Side-chain edits at a nanobody interface with a Sphingomonadales beta-lactamase

A helical phenylalanine, with tyrosine, histidine and methionine nearby, distinguishes this site on a beta-lactamase from Sphingomonadales. All structures and binding effects described here are computed, not measured.

Target sequence, possibly one domain of the protein: MCGHAALVASGSSDLATDYTDWGSVNGPGRRGCAQGDLFSCYSMSQLLANTASPYRNLASSIPFSRAACEGDVIYACFHLMSAVQELPEPALGTYADEYLLSFDRACRLGETRACSEVPRARLMQERAGRFGAATAMHMLVVDNGLAEGNWGGSVMYALEDARTASVVDYTVGRLADAGRMADIRQQDLPVIVRMLGNTSAARAARSEMDRRARQYAQGNSRSNSSSWPSSTSSSSRSSTYTPPPRQQTCTESYTGGGSGVNGRGSRIVRCN

Starting nanobody: EVQLVESGGGLVQAGGSLRLSCVASGINSNLYNAAWYRQPPGNERDWVATIFYIFTSYADSVKGRFTVSRDNAKNTLYLQMNSLEPEDTATYYCWDENNKIWGQGTLVTVSS

The two are predicted to dock like this:
């Protein structure tokens, strides 16, 4: 079993995957890893992650790359961060511990490009523990949308894609703190109030509904003083009506889990 | 043993977009440490973009316009090129750093 680990350690970096017979690694690699041989753990992670391997199972590679990464094998940390981001949604939430471990350890081991992602990975771990993996992933998508200034689109995403009170509450609360409640579509405000009940975000939504109702009534009062008593003209009247915020055309795409990392497994809503 | 095949090149108008692909084959192919280079007519190969696992870097001339990515399930490296300019005209090459091999190239021509 140690022979394959020693071959991997012989200075062949990632080229240590120069196996001609993956079957000869599988049994010895598992036993070696179980006995604490970190390069056996690393070899198993490559066996299970490599597309050329008949044993490929990317999710099964994670315990092996985790064990080697914890033992300061930096290339195992690189494989771990790749695997977690390649797996289908909500993998960053499901493997939030491994997401944080891989970036934090790689940063400490000298990969400075990993350091900038550590705060986002820590936030993902915290949210996944508190709200569960799927909700944590939705909050990441919202954060990306808000960072791009996509205020109304992020609320649409929270309502239509996440569909959970915790994500809607988070998102609307962020808009309230930023003074961006006017960017919420008119039809979304009652849904927010009904969903969130007595939260501060729901109160902000009710306040915005009241503001729009007052603005409409004020405009309508001026229109009535102009002697326009027709019910058939309401759709053609623009000068006394304050329209709801402009609806944006939105495009969905998937991006990576953090700044400087290309998109994998995260959904991005981009609006015009 | 490891082979790289680029595709997706062609003629495109300035301002347009193209997506190049580089498919790797062979038992030791994984494209975790790979790059795109380009060779303008009559010039040397210039570095365009690098991918190292999940980390990417770009030449200043293409930052914000080009994106490198990898699909491990398809063992394929991509270069998404947006807002193309005539100066982007070149033969584009995929490079596998681990195996030290080049693909055969795919020609991109950007017309004004």
């Amino acid at each position: 079993m140690c022979g394959h680990a020693a071959l991997v350690a012989s200075g062949s970096s990632d080229l240590a995957t120069d196996y001609t017979d993956w079957g000869s690694v599988n049994g010895p690699g598992r036993r070696g890893c179980a006995q604490g041989d970190l390069f056996s753990c690393y070899s198993m992670s490559q066996l299970l992650a490599n597309t050329a391997s008949p044993y490929r199972n990317l999710a099964s590679s994670i315990p092996f790359s985790r064990a080697a990464c914890e033992g300061d094998v930096i290339y195992a940390c690189f494989h771990l961060m790749s695997a977690v981001q390649e797996l289908p949604e909500p993998a960053l939430g499901t493997y939030a511990d491994e997401y944080l471990l891989s970036f934090d350890r790689a940063c400490r081991l000298g990969e400075t490009r990993a350091c900038s992602e550590v705060p986002r990975a820590r936030l993902m771990q915290e949210r996944a523990g508190r709200f569960g993996a799927a909700t944590a992933m939705h909050m990441l998508v919202v954060d990306n949308g808000l960072a791009e200034g996509n205020w109304g689109g992020s609320v649409m995403y929270a309502l239509e894609d996440a569909r959970t009170a915790s994500v809607v509450d988070y998102t609307v609360g962020r808009l309230a703190d930023a003074g961006r409640m006017a960017d919420i579509r008119q039809q979304d405000l009652p849904v927010i109030v009904r969903m969130l009940g007595n939260t501060s975000a729901a109160r902000a939504a009710r306040s915005e509904m009241d503001r729009r109702a007052r603005q409409y009534a004020q405009g309508n009062s001026r229109s009535n003083s102009s002697s326009w008593p027709s019910s058939t003209s309401s759709s053609s009247r623009s000068s006394t009506y304050t329209p709801p915020p402009r609806q944006q055309t939105c495009t969905e795409s998937y991006t990576g889990g953090g700044s400087g990392v290309n998109g994998r497994g995260s959904r991005i809503v981009r609006c015009n | 043993e490891v082979q790289l095949v680029e595709s997706g090149g062609g003629l495109v108008q300035a301002g347009g977009s193209l997506r190049l692909s580089c498919v790797a084959s062979g038992i030791n192919s994984n494209l975790y440490n790979a790059a795109w280079y380009r060779q303008p007519p009559g010039n040397e190969r210039d570095w365009v973009a690098t991918i190292f696992y999940i980390f990417t870097s770009y030449a200043d001339s293409v930052k914000g316009r080009f994106t490198v990515s990898r699909d491990n399930a398809k063992n394929t490296l991509y270069l998404q090129m947006n807002s193309l300019e005539p100066e982007d005209t070149a033969t584009y090459y995929c490079w596998d750093e681990n195996n030290k091999i080049w693909g055969q190239g795919t020609l991109v021509t950007v017309s004004s």

Numbering runs sequentially along each chain, not by an antibody scheme. That phenylalanine, target F78, initially meets F52, Y53 and F55 of the binder's CDR2 loop. Every edit is made in the template, the best binder so far.

Round 1. N28F+F52E+I54G replaces residues touching target D18, Y75/F78 and M81/S82/F103/V261, respectively. Benchmarked against the template, the variant ranks far lower for predicted binding. It cannot be placed reliably, perhaps because a carboxylate and a glycine make poor substitutes for nonpolar packing.

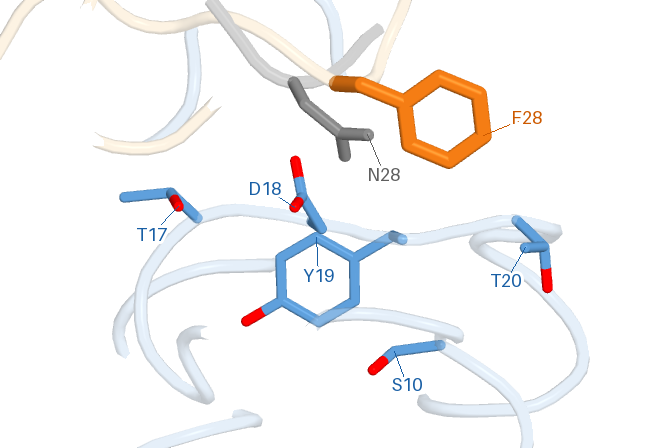
N28F, with the old side chain gray, the new one orange and target residues, including D18 and Y19, blue. These views use one predicted model apiece and draw its polar contacts as dashes; the text follows the consensus of the predictions, so the two can differ.

Round 2. In F55W+S57D+N98Q, the original F55 lies against target F78, M81, F103, E111, R113 and A114, S57 has no steady partner, and N98 grazes target D14. The edits help predicted binding and enter the template. In a shifted pose, W55 keeps those partners except F103, D57 remains unengaged, and Q98 meets target S13 and T17. The broader indole may cover its patch better, although its contribution is not isolated.

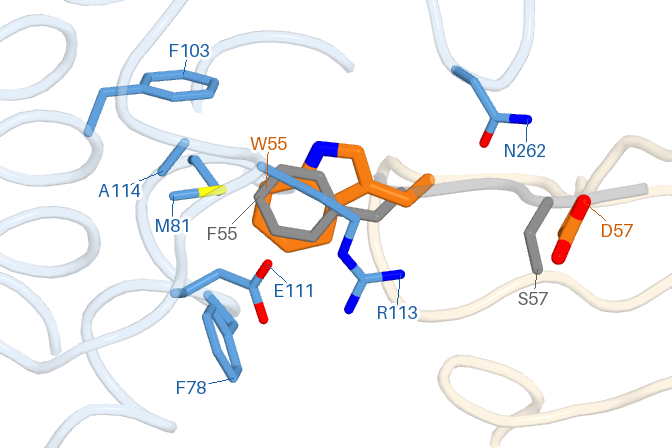
F55W+S57D with target F78, M81 and R113.

Round 3. N30H+F52V+I54T alters a residue grazing target N50 and two resting on target Y75/F78 and M81/F103. With these edits, the binder is expected to rank far below the template. It binds in a different modelled pose: H30 meets target Q46/A49, V52 meets target F78/R113, and T54 disengages. Reduced hydrophobic surface in CDR2 is a plausible cause.

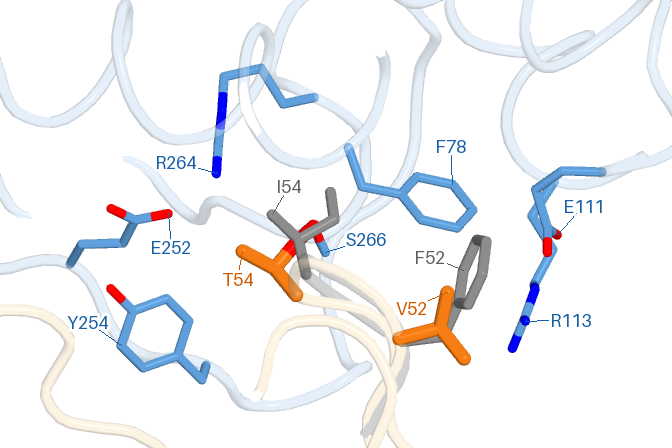
I54T+F52V with target F78 and R113, the old binder overlaid on the new pose.

Round 4. N28F+I54G+Q98K changes residues contacting target T17, M81/F103 and S13/T17, respectively. The prediction flags a possible large loss of affinity. No dependable pose emerges, as in round 1, casting suspicion on the shared N28F and I54G without separating them.

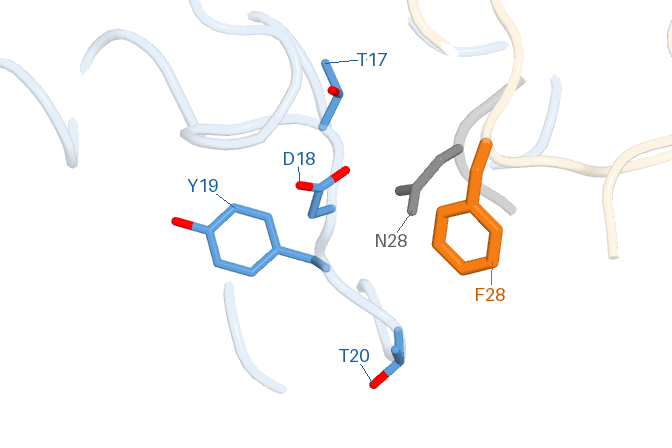
N28F overlaid on the earlier pose, with target T17 through T20.

Round 5. Q98L alone replaces the glutamine lying against target S13 and T17. Neither template nor variant is predicted to be the better binder, so Q98 stays. The pose shifts and L98 finds no lasting partner, suggesting that the glutamine's contacts contribute little.

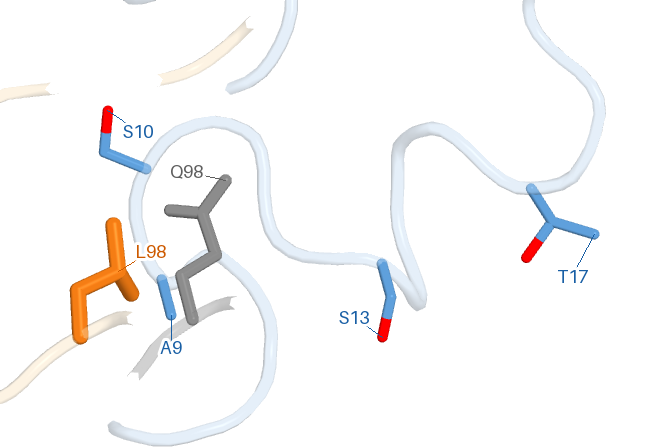
Q98L with target S13 and T17.

Round 6. F52H+W55F+Q98N exchanges the ring on target Y75/F78, the indole spanning target F78, M81 and the R113 region, and the amide on target S13/T17. It leaves a much weaker predicted binder. In a shifted pose, H52 only brushes the target and N98 disengages, while F55 retains the indole's partners and adds target F103. The smaller, more polar histidine may suit the target's aromatic pair poorly.

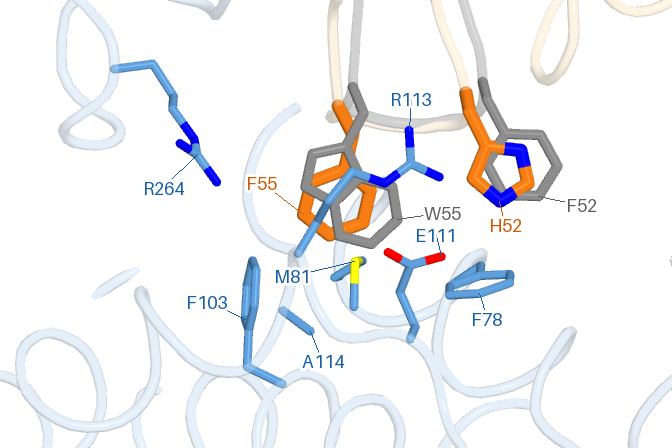
W55F+F52H with target F78, F103 and R113.

Round 7. G26T+S29N+I51L edits a glycine grazing target A52, a serine whose backbone hydrogen-bonds to target N50, and an unengaged isoleucine. Against the template, the variant ranks lower for computed binding. The pose shifts and binder I27 gains target A52, but none of the new residues holds a steady contact. The lost hydrogen bond may contribute.

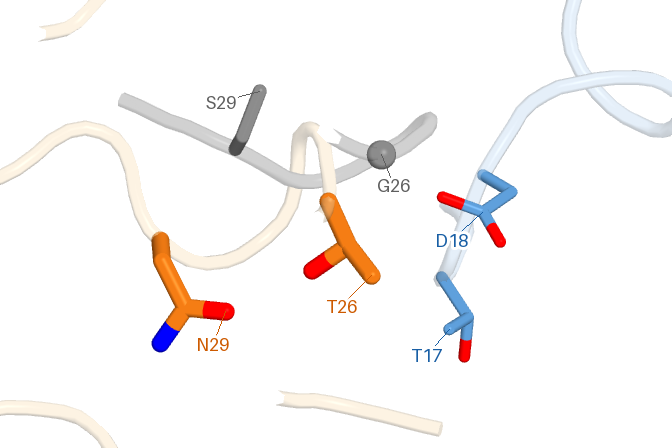
S29N+G26T with target T17 and D18.

Round 8. Y32M replaces a CDR1 ring resting on target H79. This single edit helps modelled binding and is carried forward. M32 merely skims target H79 and S82, but the binder resettles so that framework N72 forms a backbone hydrogen bond to target T51, which binder N75 also touches. A slimmer, flexible side chain may allow better seating elsewhere.

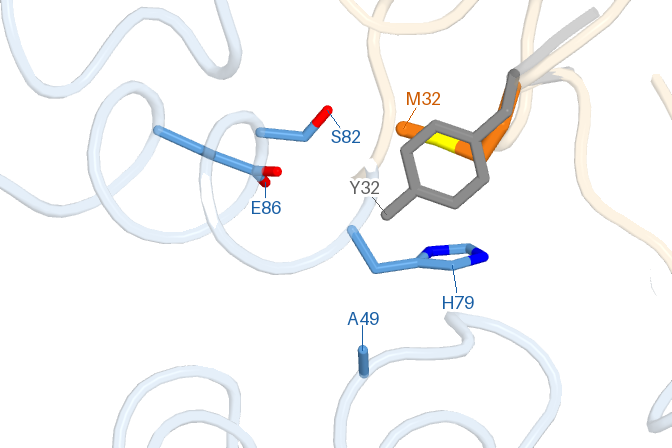
Y32M with target H79 and S82.

Round 9. I54G+W55F+Q98G trims residues contacting target M81/S82/F103, the F78/M81/R113 patch and D14, respectively. With these edits, predicted binding falls far below the template's. No reliable pose results, as with both earlier G54 variants; glycine probably sacrifices packing and loosens the loop.

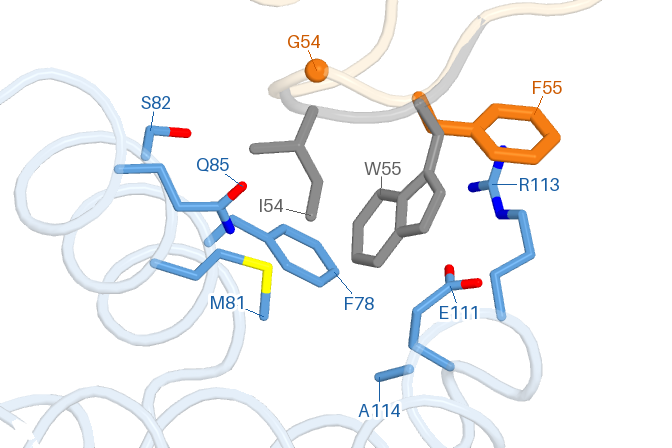
W55F+I54G overlaid on the earlier pose, with target F78, M81 and S82.

Round 10. In I27L+F52G+Y53D, I27 touches target T20/W22, both rings touch target Y75/F78, and Y53 also contacts and hydrogen-bonds to target H79. A possible large affinity loss is predicted. The variant's placement is uncertain, plausibly because two rings covering the target's aromatic surface disappear together.

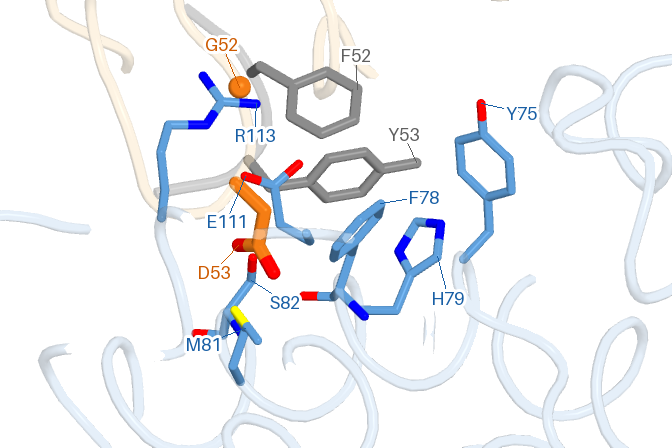
Y53D+F52G overlaid on the earlier pose, with target Y75, F78 and H79.

Round 11. I54V+Q98E+N99R changes residues on target M81/S82/F103 and D14, plus an unengaged asparagine. Of the two designs, the variant is the better predicted binder and becomes the template. V54 keeps the isoleucine's partners and adds target V261, E98 hydrogen-bonds to target S12 and the S13 backbone, and R99 has no steady partner. Binder W55 gains a hydrogen bond to the target R113 backbone. Snugger packing and new polar bonds may both contribute.

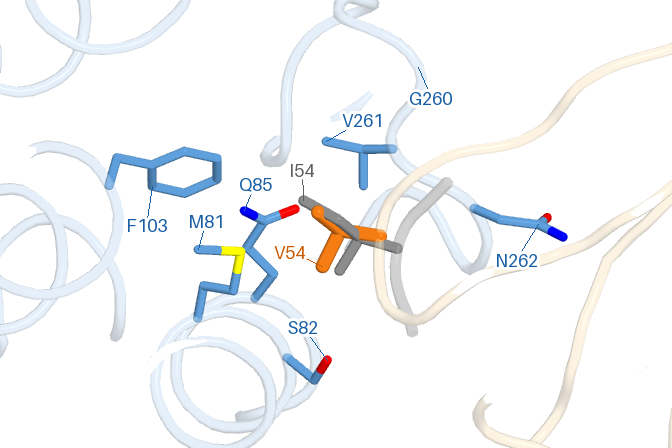
I54V with target M81, S82, F103 and V261.

Round 12. N28I+I51T+E98L replaces an asparagine on target Y19/W22, an isoleucine grazing target N262, and the glutamate bonded to target S12/S13. It leaves a weaker binder in the model. I28 only brushes target N50/A52, T51 skims target V261, and L98 rests on target D14. Lost CDR1 packing or leucine's inability to replace the glutamate's hydrogen bonds could be responsible.

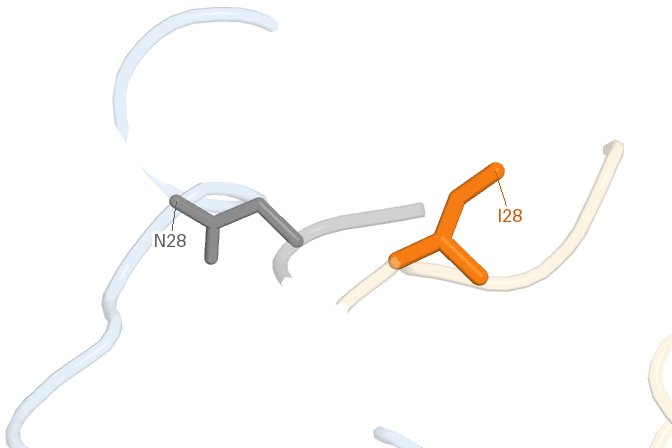
N28I, the old binder overlaid on the new pose, with no target residue near enough to draw.

Round 13. F52Y+W55F+E98K alters the ring on target Y75/F78, the indole bonded to target R113, and the glutamate at target S12/S13. Compared with the template, the variant ranks far lower for predicted binding. In a shifted pose, Y52 loses target Y75, F55 packs without the hydrogen bond, and binder N72 loses its bond to target T51. A salt bridge from K98 to target D18 apparently cannot compensate.

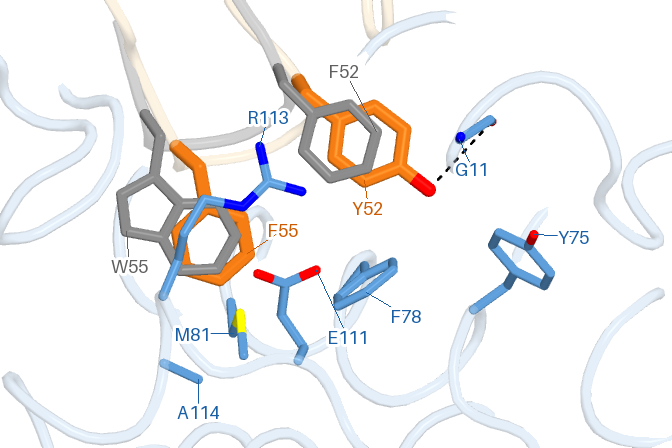
W55F+F52Y with target Y75, F78 and R113.

Round 14. M32N+V54I+W55F edits the methionine skimming target H79/S82, the valine on target M81/S82/F103/V261, and the indole at target R113. Together they hurt computed binding greatly. The pose shifts: N32 grazes target H79, I54 keeps only target M81/F103, and hydrogen bonding to target T51 passes from binder N72 to N30. F55 lacks the indole NH and loses both the R113 bond and contact with target G260, which may explain part of the decline.

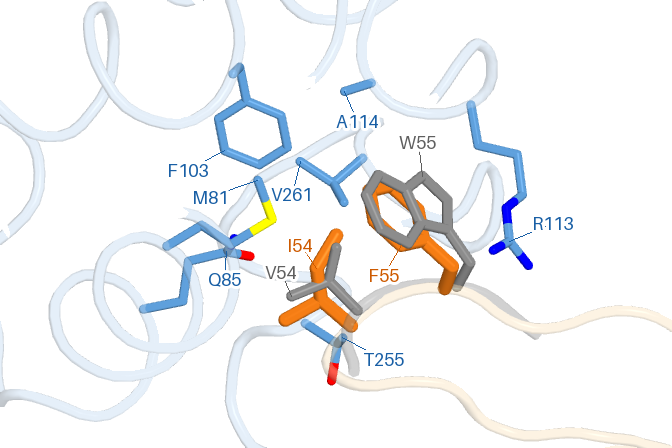
W55F+V54I with target M81, F103 and R113.

Round 15. S29G+F52Y+Y53R changes the serine bonded to target N50 and the rings covering target Y75, F78 and H79. With these edits, the binder is predicted to rank far below the template. No trustworthy pose is found; added polarity and charge may fit the aromatic surface badly.

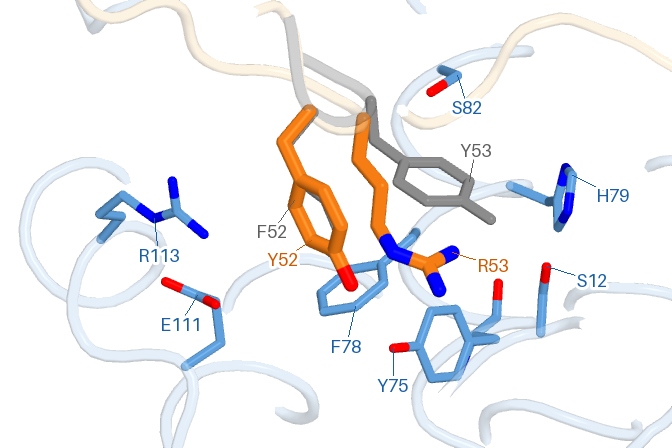
Y53R+F52Y overlaid on the earlier pose, with target Y75, F78 and H79.

Round 16. V54L+W55F+E98N replaces the valine on target M81/S82/F103/V261 and the residues hydrogen-bonded to target R113 and S12/S13. The model flags a possible steep drop in affinity. As the pose shifts, L54 trades target F103/V261 for Q85, F55 keeps most of the packing, and N98 moves to target L15. Lost hydrogen bonds at 55 and 98, and leucine's different shape, are plausible causes.

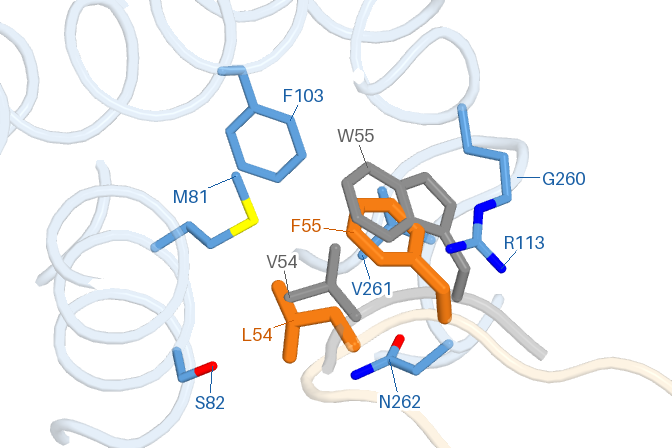
W55F+V54L with target M81, S82 and R113.

The best design overall is the round 11 template, Y32M+I54V+F55W+S57D+N98E+N99R relative to the start. It has a confidently modelled interface and is predicted to bind far better than the starting nanobody.

Final sequence: EVQLVESGGGLVQAGGSLRLSCVASGINSNLMNAAWYRQPPGNERDWVATIFYVWTDYADSVKGRFTVSRDNAKNTLYLQMNSLEPEDTATYYCWDEERKIWGQGTLVTVSS

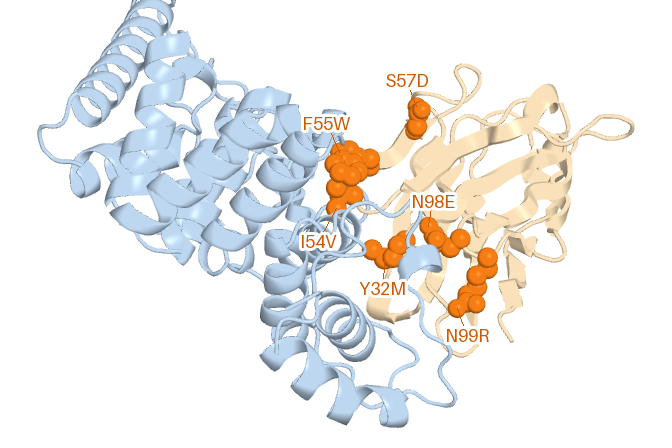
The final complex, with the target pale blue, the binder pale orange and side chains differing from the start as orange spheres.

The predictions favor a hydrophobic CDR2 against the helical surface around target F78: phenylalanine at 52, tyrosine at 53, a compact nonpolar valine at 54, and tryptophan at 55, which both packs and donates a hydrogen bond. Around this core, binder I27 and N28 cover target Y19, T20 and W22, while binder S29, N72 and E98 hydrogen-bond to target N50, T51/E86 and S12/S13. Methionine is favored over tyrosine at 32, the only gain traced to a single edit. The predictions argue against replacing F52, charging position 53, placing glycine, threonine or leucine at 54, or returning 55 to phenylalanine, although each of these is tested only alongside other edits.